Student: The target is a CheW-like domain-containing protein from Gemmataceae, possibly just one domain of it. Where does our 66-residue minibinder sit?

Target: MSTGSQTGAPDLRDDVEQMRRSFDQVFAAPDPPPAGERDDFVAVRVGGRPFALRVAELVRIEAGRKIVALPGGDPWLLGLAACQGKLIPVYSLELALGDRTTGENTWLGICGREDPLGLAFGALEGYFRVPRADVYGPGEAGSQQNDAHRSVSIGGALRTVVHLPSVLAAIRERVTAHTSTEPEGASR

Starting binder: MPPPLEIVKMIDTPDGTILILRPRSAEAEARAYALRDEFDEFDVSIEPLDTEGDGPLVVLHFPRRR

In silico complex, binder last:
Amino acid sequence: MSTGSQTGAPDLRDDVEQMRRSFDQVFAAPDPPPAGERDDFVAVRVGGRPFALRVAELVRIEAGRKIVALPGGDPWLLGLAACQGKLIPVYSLELALGDRTTGENTWLGICGREDPLGLAFGALEGYFRVPRADVYGPGEAGSQQNDAHRSVSIGGALRTVVHLPSVLAAIRERVTAHTSTEPEGASR
Amino acid sequence: MPPPLEIVKMIDTPDGTILILRPRSAEAEARAYALRDEFDEFDVSIEPLDTEGDGPLVVLHFPRRR
């Protein structure tokens, strides 16, 4: 019986708040690494499509952070946000992953300790401690349409893992290549 | 085509964040000043800088909050 609790219909607002508190717990206090061979992931949606992010590649995740738009400039730049008493730039994860438009940006993943920035995405679906055996390298998860990315098994379903260091590198290259030509896909 | 409100530099310091903008229109300059109201949790200070030949800069200091 996976539906309904003994106490009647769930309140969706309470479910979202509980999920937010559990994510704050993961990021707010230093935890020792889990014993054994496990990796921590957050399940997200970017442009409505399912992905996973490694917790180790994030500083924190926030919901509902106001993003103050700046007119024009880099299309990936959504604006600025205040985070932990500091002003940071916020970029669209959806656009950085190759989409042409951006959907909802309800969630903000903070990346980088020395030069922090935010990556906005539409939905946060939970966090998971995953055995490393369930983390697959490029091309290991069977015949997927796109085998260029790592994947992870979460809840019996595969999710593409976003490699956040590569996304950060791509953003930084756009900033340093501030000309009429945008270098894309440069590896580092 | 001019960018409406260019970020020239964003500097992290122990005392806060310094944001340097290059507005290229009166509308963009007004928007730069409005950031103070948008981030009212900071005691933002704003200093305009005239530059030769490349238009004004607007320097905003967002003091670190504890």
């Amino acid at each position: 019986m996976s539906t309904g609790s003994q106490t009647g219909a769930p309140d969706l607002r309470d479910d979202v708040e509980q999920m937010r508190r559990s994510f704050d717990q993961v990021f707010a206090a230093p935890d020792p690494p889990p014993a054994g061979e496990r990796d921590d992931f957050v399940a997200v949606r970017v442009g409505g499509r399912p992905f996973a992010l490694r917790v180790a590649e994030l500083v924190r995740i926030e919901a509902g952070r106001k993003i103050v738009a700046l007119p024009g400039g880099d299309p990936w730049l959504l604006g600025l946000a205040a985070c932990q008493g500091k002003l940071i730039p916020v970029y669209s994860l959806e656009l950085a992953l190759g989409d042409r438009t951006t959907g909802e940006n309800t969630w903000l993943g903070i990346c980088g300790r020395e030069d922090p920035l935010g990556l906005a995405f539409g939905a946060l679906e939970g966090y998971f401690r995953v055995p490393r055996a369930d983390v697959y390298g490029p091309g290991e998860a069977g015949s997927q349409q796109n085998d260029a990315h790592r994947s992870v098994s979460i809840g019996g379903a595969l999710r593409t893992v976003v490699h956040l260091p590569s996304v950060l590198a791509a953003i930084r290259e756009r900033v340093t290549a501030h000309t009429s030509t945008e270098p894309e896909g440069a590896s580092r | 085509m001019p960018p409406p409100l260019e970020i020239v530099k964003m500097i992290d310091t122990p005392d806060g964040t310094i944001l340097i903008l290059r507005p290229r229109s009166a509308e963009a300059e007004a928007r730069a000043y409005a950031l103070r109201d948008e981030f009212d949790e900071f005691d933002v200070s704003i200093e305009p800088l005239d530059t030769e030949g490349d238009g004004p800069l607007v320097v905003l200091h967002f003091p670190r909050r504890r």

Tutor: On the target's loop from K66 to D74, its strands and turn from L80 to P89, and a partly helical stretch from H178 to S187. All structures and outcomes here come from comparing computed models of the interface, not from measurement.

Student: The first step mutates the binder with E6R, E38Q, F39Y and R64K. E38 forms a salt bridge with target K66, F39 rests against target V68, L80, A81, A82 and L87, and the other two only graze the target. What happens?

Tutor: It ranks worse, so the start remains the working design. R6, Q38 and Y39 make hydrogen bonds involving backbone, but the salt bridge goes. That loss, or a hydroxyl in a greasy patch, may outweigh them.

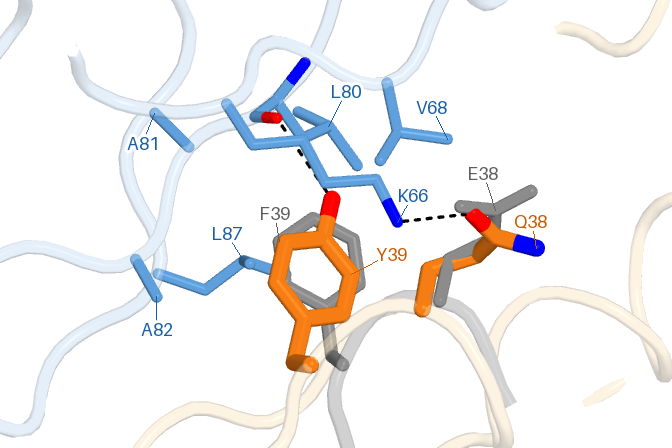
F39Y and E38Q near target K66, V68, L80 and L87, with old side chains gray, new ones orange and target residues blue. In every panel, a dashed line is a polar contact in that particular model; some don't hold up in repeat predictions, and the text doesn't count them.

Student: What about R31N and P63E? R31 hydrogen-bonds to the backbone of target A69 and leans on its P71, while P63 brushes its G85.

Tutor: The pair ranks better and enters the working design. Neither new residue holds a lasting contact, and binder D12 loses its salt bridge to target K86. However, binder T13 gains a backbone hydrogen bond there, so the benefit may be indirect.

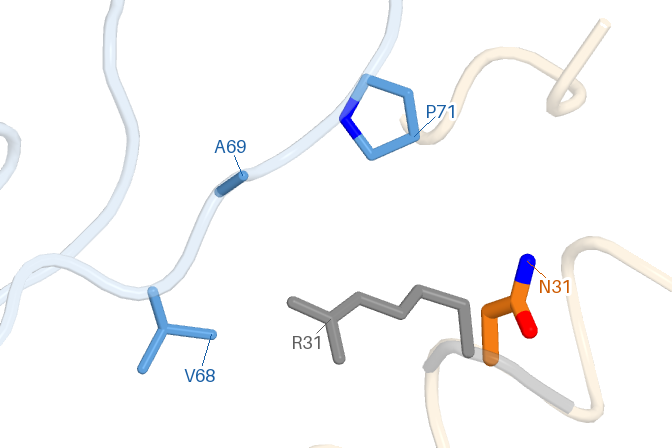
R31N beside target V68, A69 and P71.

Student: Next are T13E, E38A, F39M and E41L. T13, E38 and F39 have the contacts described, and E41 pairs with target R65.

Tutor: This scores below the working design. Both salt bridges and the T13 hydrogen bond vanish, and M39 reaches only target V68 and L87. Methionine probably covers that patch less well than a ring, though any of these losses could matter.

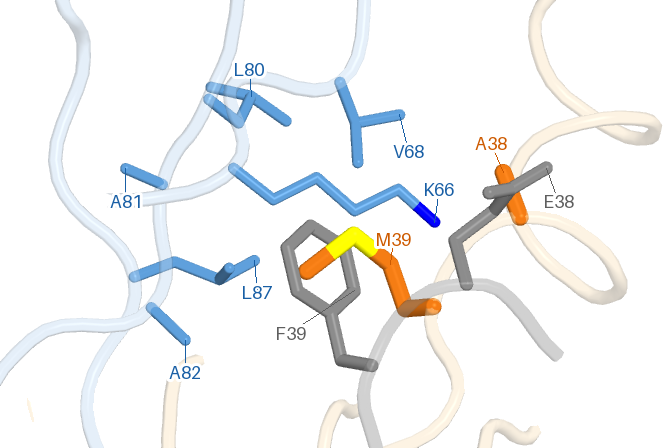
F39M and E38A with target K66, V68, L80 and L87.

Student: And L5R with F62L? L5 touches target L70 and bonds backbone to backbone with its P71, while F62 meets its L87.

Tutor: They rank far lower, and the binder shifts. R5 merely skims target T179, and L62 hardly reaches target L87. A charge and a smaller side chain likely weaken the hydrophobic fit.

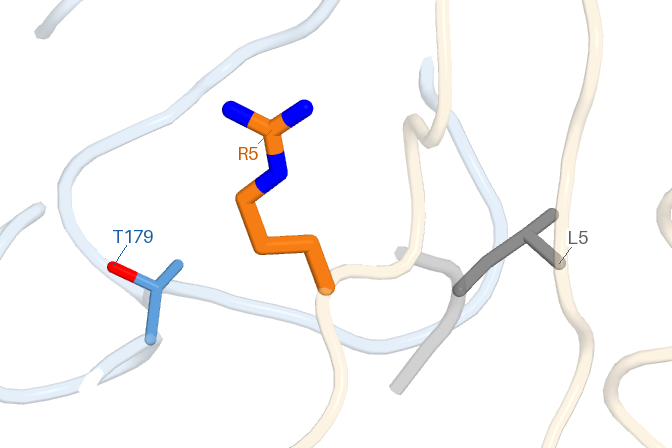
L5R near target T179, with the old binder overlaid on the new pose.

Student: How does R66Q fare? Binder R66 has no consistent contact with the target.

Tutor: It is predicted to be tolerated, ranking about level, and is not kept. Q66 stays clear too, so this end of the chain seems to matter little.

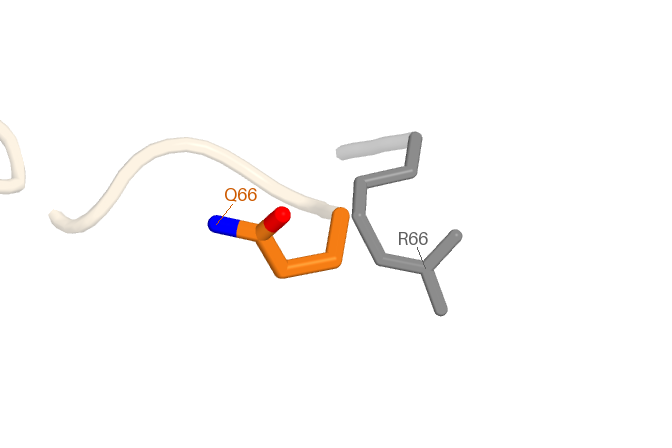
R66Q, with no target residue near enough to draw.

Student: Take L5H, L35P, E38L and E41M. L5 holds the target's loop, L35 grazes its V68 and L70, and the glutamates pair with its K66 and R65.

Tutor: The set is predicted to be severely damaging, and the binder cannot be placed reliably. Proline may disrupt the binder's first helix, and both glutamate charges are gone, but the causes cannot be separated.

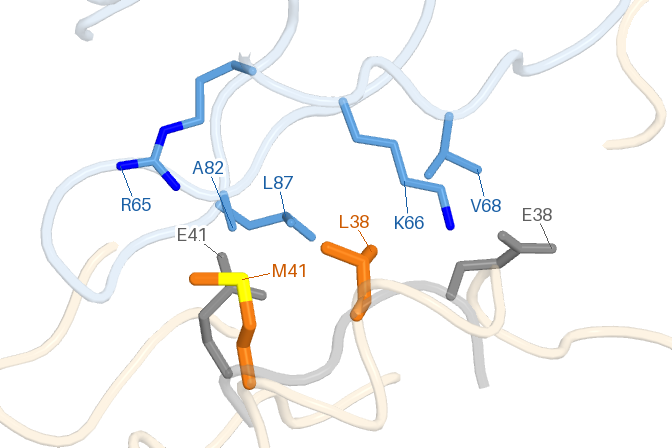
E38L and E41M, overlaid on the earlier pose, near target R65, K66 and V68.

Student: What of M1P, P4A, P14D and P48E? P4 lightly touches target P71 and G72, P14 brushes target K86, and the others make no regular contact.

Tutor: This comes out ahead in the prediction, and all four join the working design. A4 and L5 now form backbone hydrogen bonds with target G72, replacing the one from L5 to target P71. Alanine has the backbone NH that proline lacks, which plausibly helps, although its effect is not isolated.

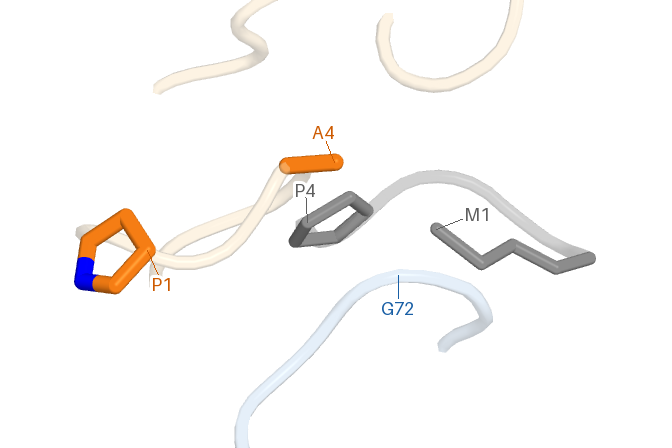
P4A and M1P with target G72, the old binder overlaid on the new pose.

Student: Now V8L, L19V, L35V and F62V. V8 sits off the target, L19 skims its L80, L35 contacts its L70 and L80, and F62 its L87.

Tutor: The variant ranks lower. V19 and V62 still meet the same partners, while V35 moves to target V68. Shrinking three hydrophobic side chains may loosen the binder's core along with the interface.

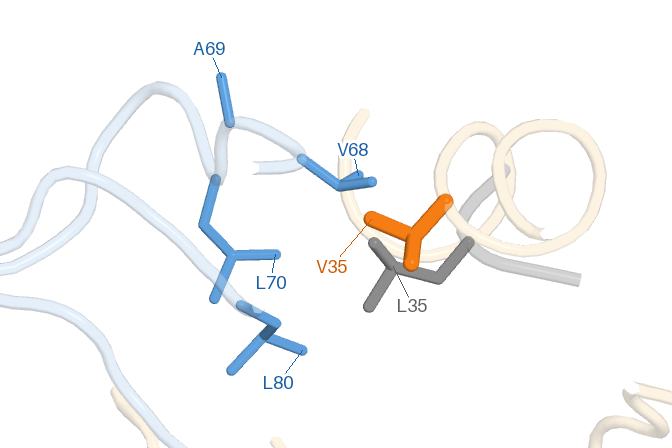
L35V among target V68, A69, L70 and L80.

Student: What does L19W do alone, given the light touch of L19 on target L80?

Tutor: It scores far below the working design, with no dependable placement of the binder. Tryptophan is probably too bulky for this strand position.

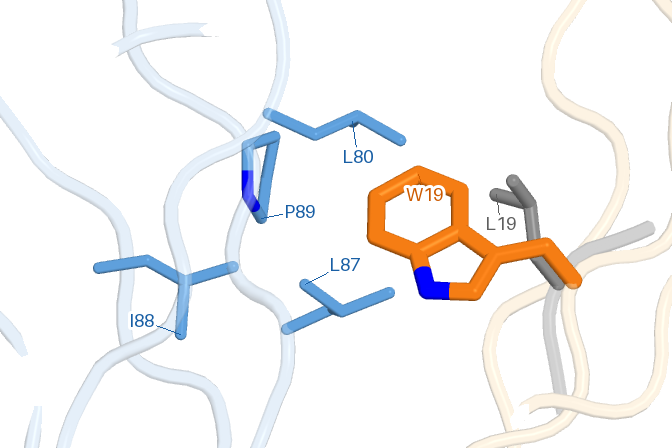
L19W near target L80, L87, I88 and P89.

Student: And M10I with N31S? M10 lies against target L80, L87, I88 and P89, and N31 now touches target P71.

Tutor: They rank about the same and are not carried forward. S31 still meets target P71, but I10 retains only target P89, and the backbone bonds to target G72 disappear. The contacts don't explain why this costs so little.

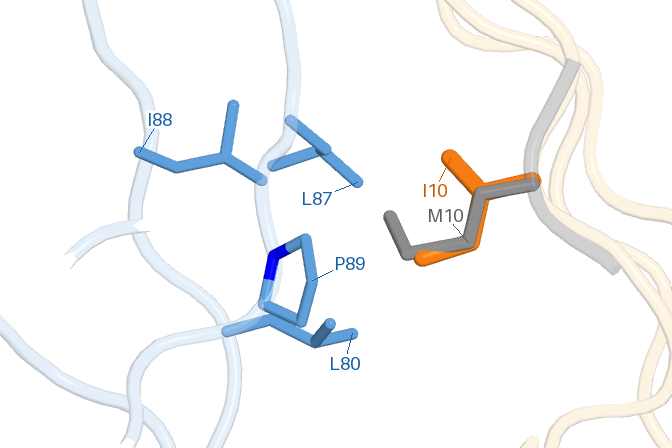
M10I with target L80, L87, I88 and P89.

Student: Then R22Q and L35I? R22 has no stable partner on the target, and L35 contacts its L70 and L80.

Tutor: That ranks far worse. Q22 stays unengaged, I35 keeps only target L70, and the bonds to target G72 are lost. A β-branched residue may sit poorly in this helix, but the previous step lost those bonds too, so the size of the drop is unexplained.

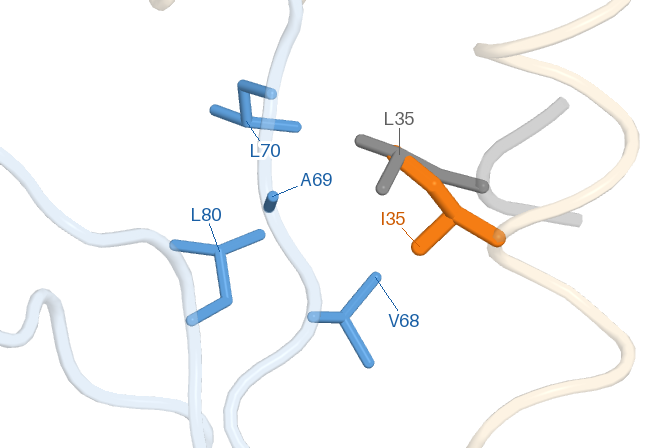
L35I beside target V68, A69, L70 and L80.

Student: What about E6L, where the glutamate rests on target T179?

Tutor: It is predicted to be advantageous and is added to the working design. L6 spans target H178, T179 and E182, while binder V8 and R22 also reach that glutamate, R22 through a salt bridge. Removing a negative charge near target E182 and supplying a nonpolar surface likely lets this stretch settle against the binder.

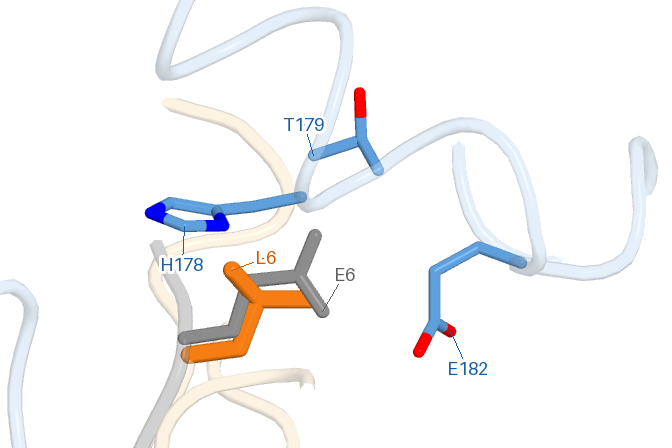
E6L with target H178, T179 and E182.

Student: How about N31V? N31 still leans on target P71.

Tutor: It comes out behind in the prediction. V31 keeps that contact, but binder L5 loses its bond to target G72, and L6 leaves target H178. Since serine was tolerated in a pair, a small polar residue may suit this helical position better than branched valine.

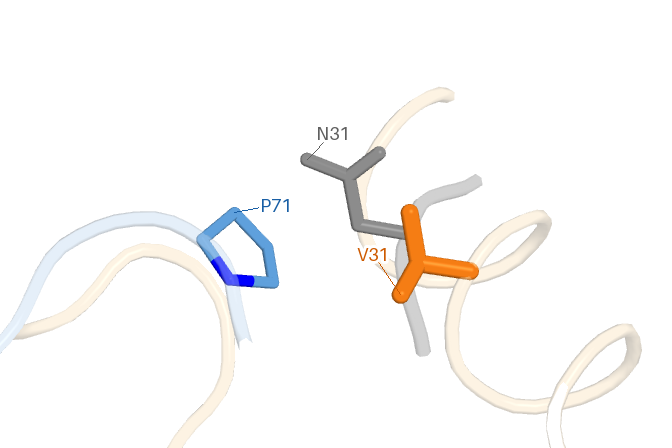
N31V next to target P71.

Student: Consider P3L, L5F, M10Y and F39D. P3 touches target G73, D74 and H178, L5 its L70 and G72, and M10 and F39 cover the patch around its L80 and L87.

Tutor: They rank far lower, and no credible arrangement emerges. Aspartate on a hydrophobic patch is a likely culprit, though the larger rings could also crowd the site.

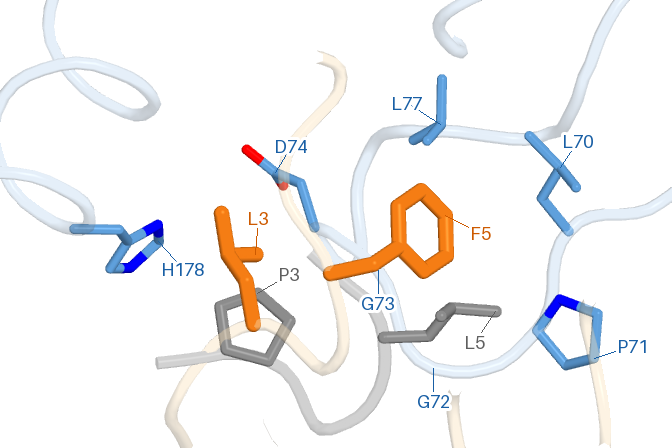
L5F and P3L near target L70, G72, D74 and H178.

Student: And L21V with F42N? L21 just reaches target L70, while F42 lies across target A82, G85, K86 and L87.

Tutor: The pair ranks worse. V21 loses touch, and N42 meets only target G85, hydrogen-bonding to its backbone. New polar contacts nearby apparently fail to make up for the lost nonpolar surface.

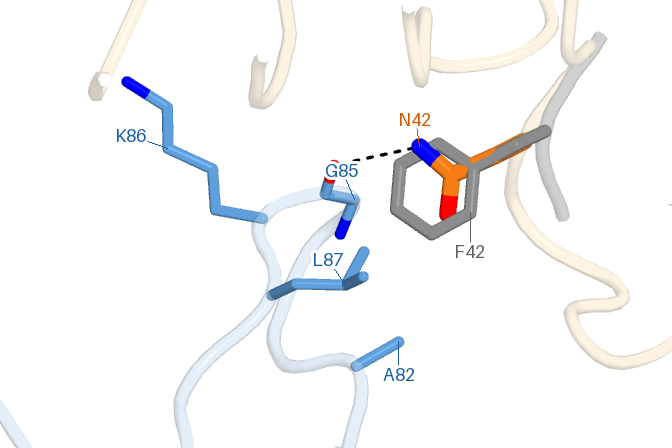
F42N with target A82, G85, K86 and L87.

Student: What of P3D, R22H, E38I and F42Y? P3 and F42 sit as before, and R22 and E38 pair with target E182 and K66.

Tutor: This scores far below, and the binder's position becomes uncertain. Giving up the charge pairs and putting aspartate near target D74 could both hurt, so tyrosine cannot be judged on its own.

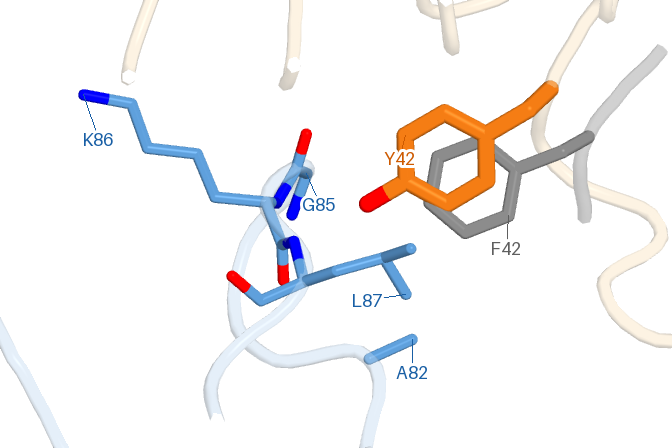
F42Y near target A82, G85, K86 and L87.

Student: What does M10G do, with M10 against target L80 and L87 through P89?

Tutor: It is predicted to be strongly damaging. G10 only grazes target D115, and binder L6, V8 and R22 all lose target E182. Unlike isoleucine, glycine offers no side chain, probably leaving a gap and loosening the strand.

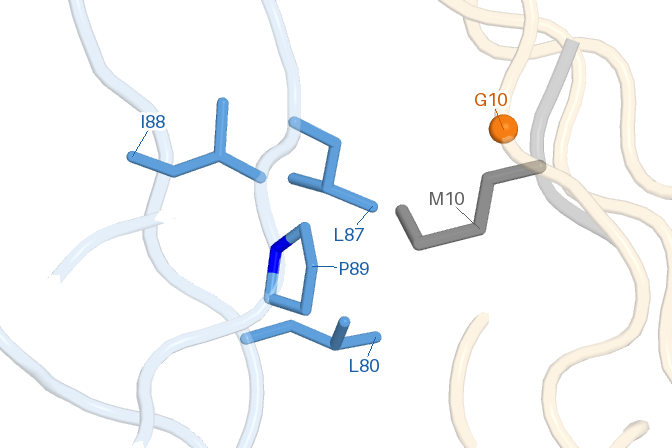
M10G with target L80, L87, I88 and P89.

Student: And L5Y, G16Y, I20V and R22Y? L5 and G16 make backbone bonds to target G72 and K86, R22 pairs with target E182, and I20 stays off the interface.

Tutor: The variant ranks far worse, without a trustworthy model of the complex. Three tyrosines may crowd the site, and one removes a salt bridge.

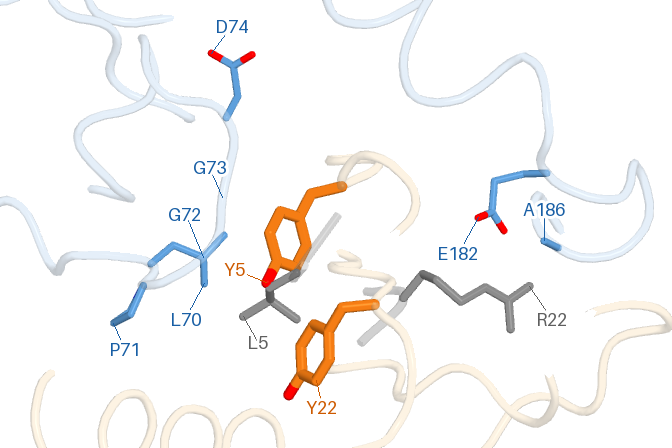
L5Y and R22Y, overlaid on the earlier pose, near target L70, G72 and E182.

Student: Which design is best overall?

Tutor: The one carrying M1P, P4A, E6L, P14D, R31N, P48E and P63E. It ranks far better than the start, with a confidently predicted interface.

Final binder: PPPALLIVKMIDTDDGTILILRPRSAEAEANAYALRDEFDEFDVSIEELDTEGDGPLVVLHFERRR

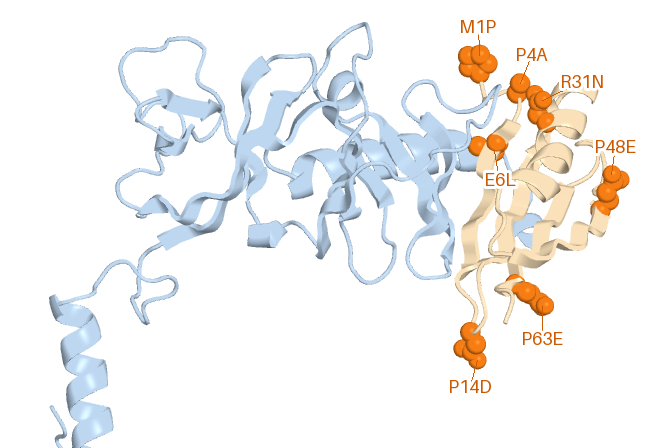
The final complex, target pale blue and binder pale orange, with side chains that differ from the start as orange spheres.

Student: So what does this target want?

Tutor: The predictions favor hydrophobic coverage around target L80 and L87 from binder M10, F39 and F42, with F62 alongside, and leucines at binder positions 5 and 35 against target L70. They favor a free backbone NH at position 4 near target G72, leucine at 6 against target H178, T179 and E182, and a small polar residue at 31. At the edges, binder E38 and R22 complement target K66 and E182.

The clearest things to avoid are glycine at 10, tryptophan at 19 and valine at 31. Replacing L5 or L35, losing the rings at 39 or 42, or removing those charge pairs also looks unfavorable, though that evidence comes from combined mutations.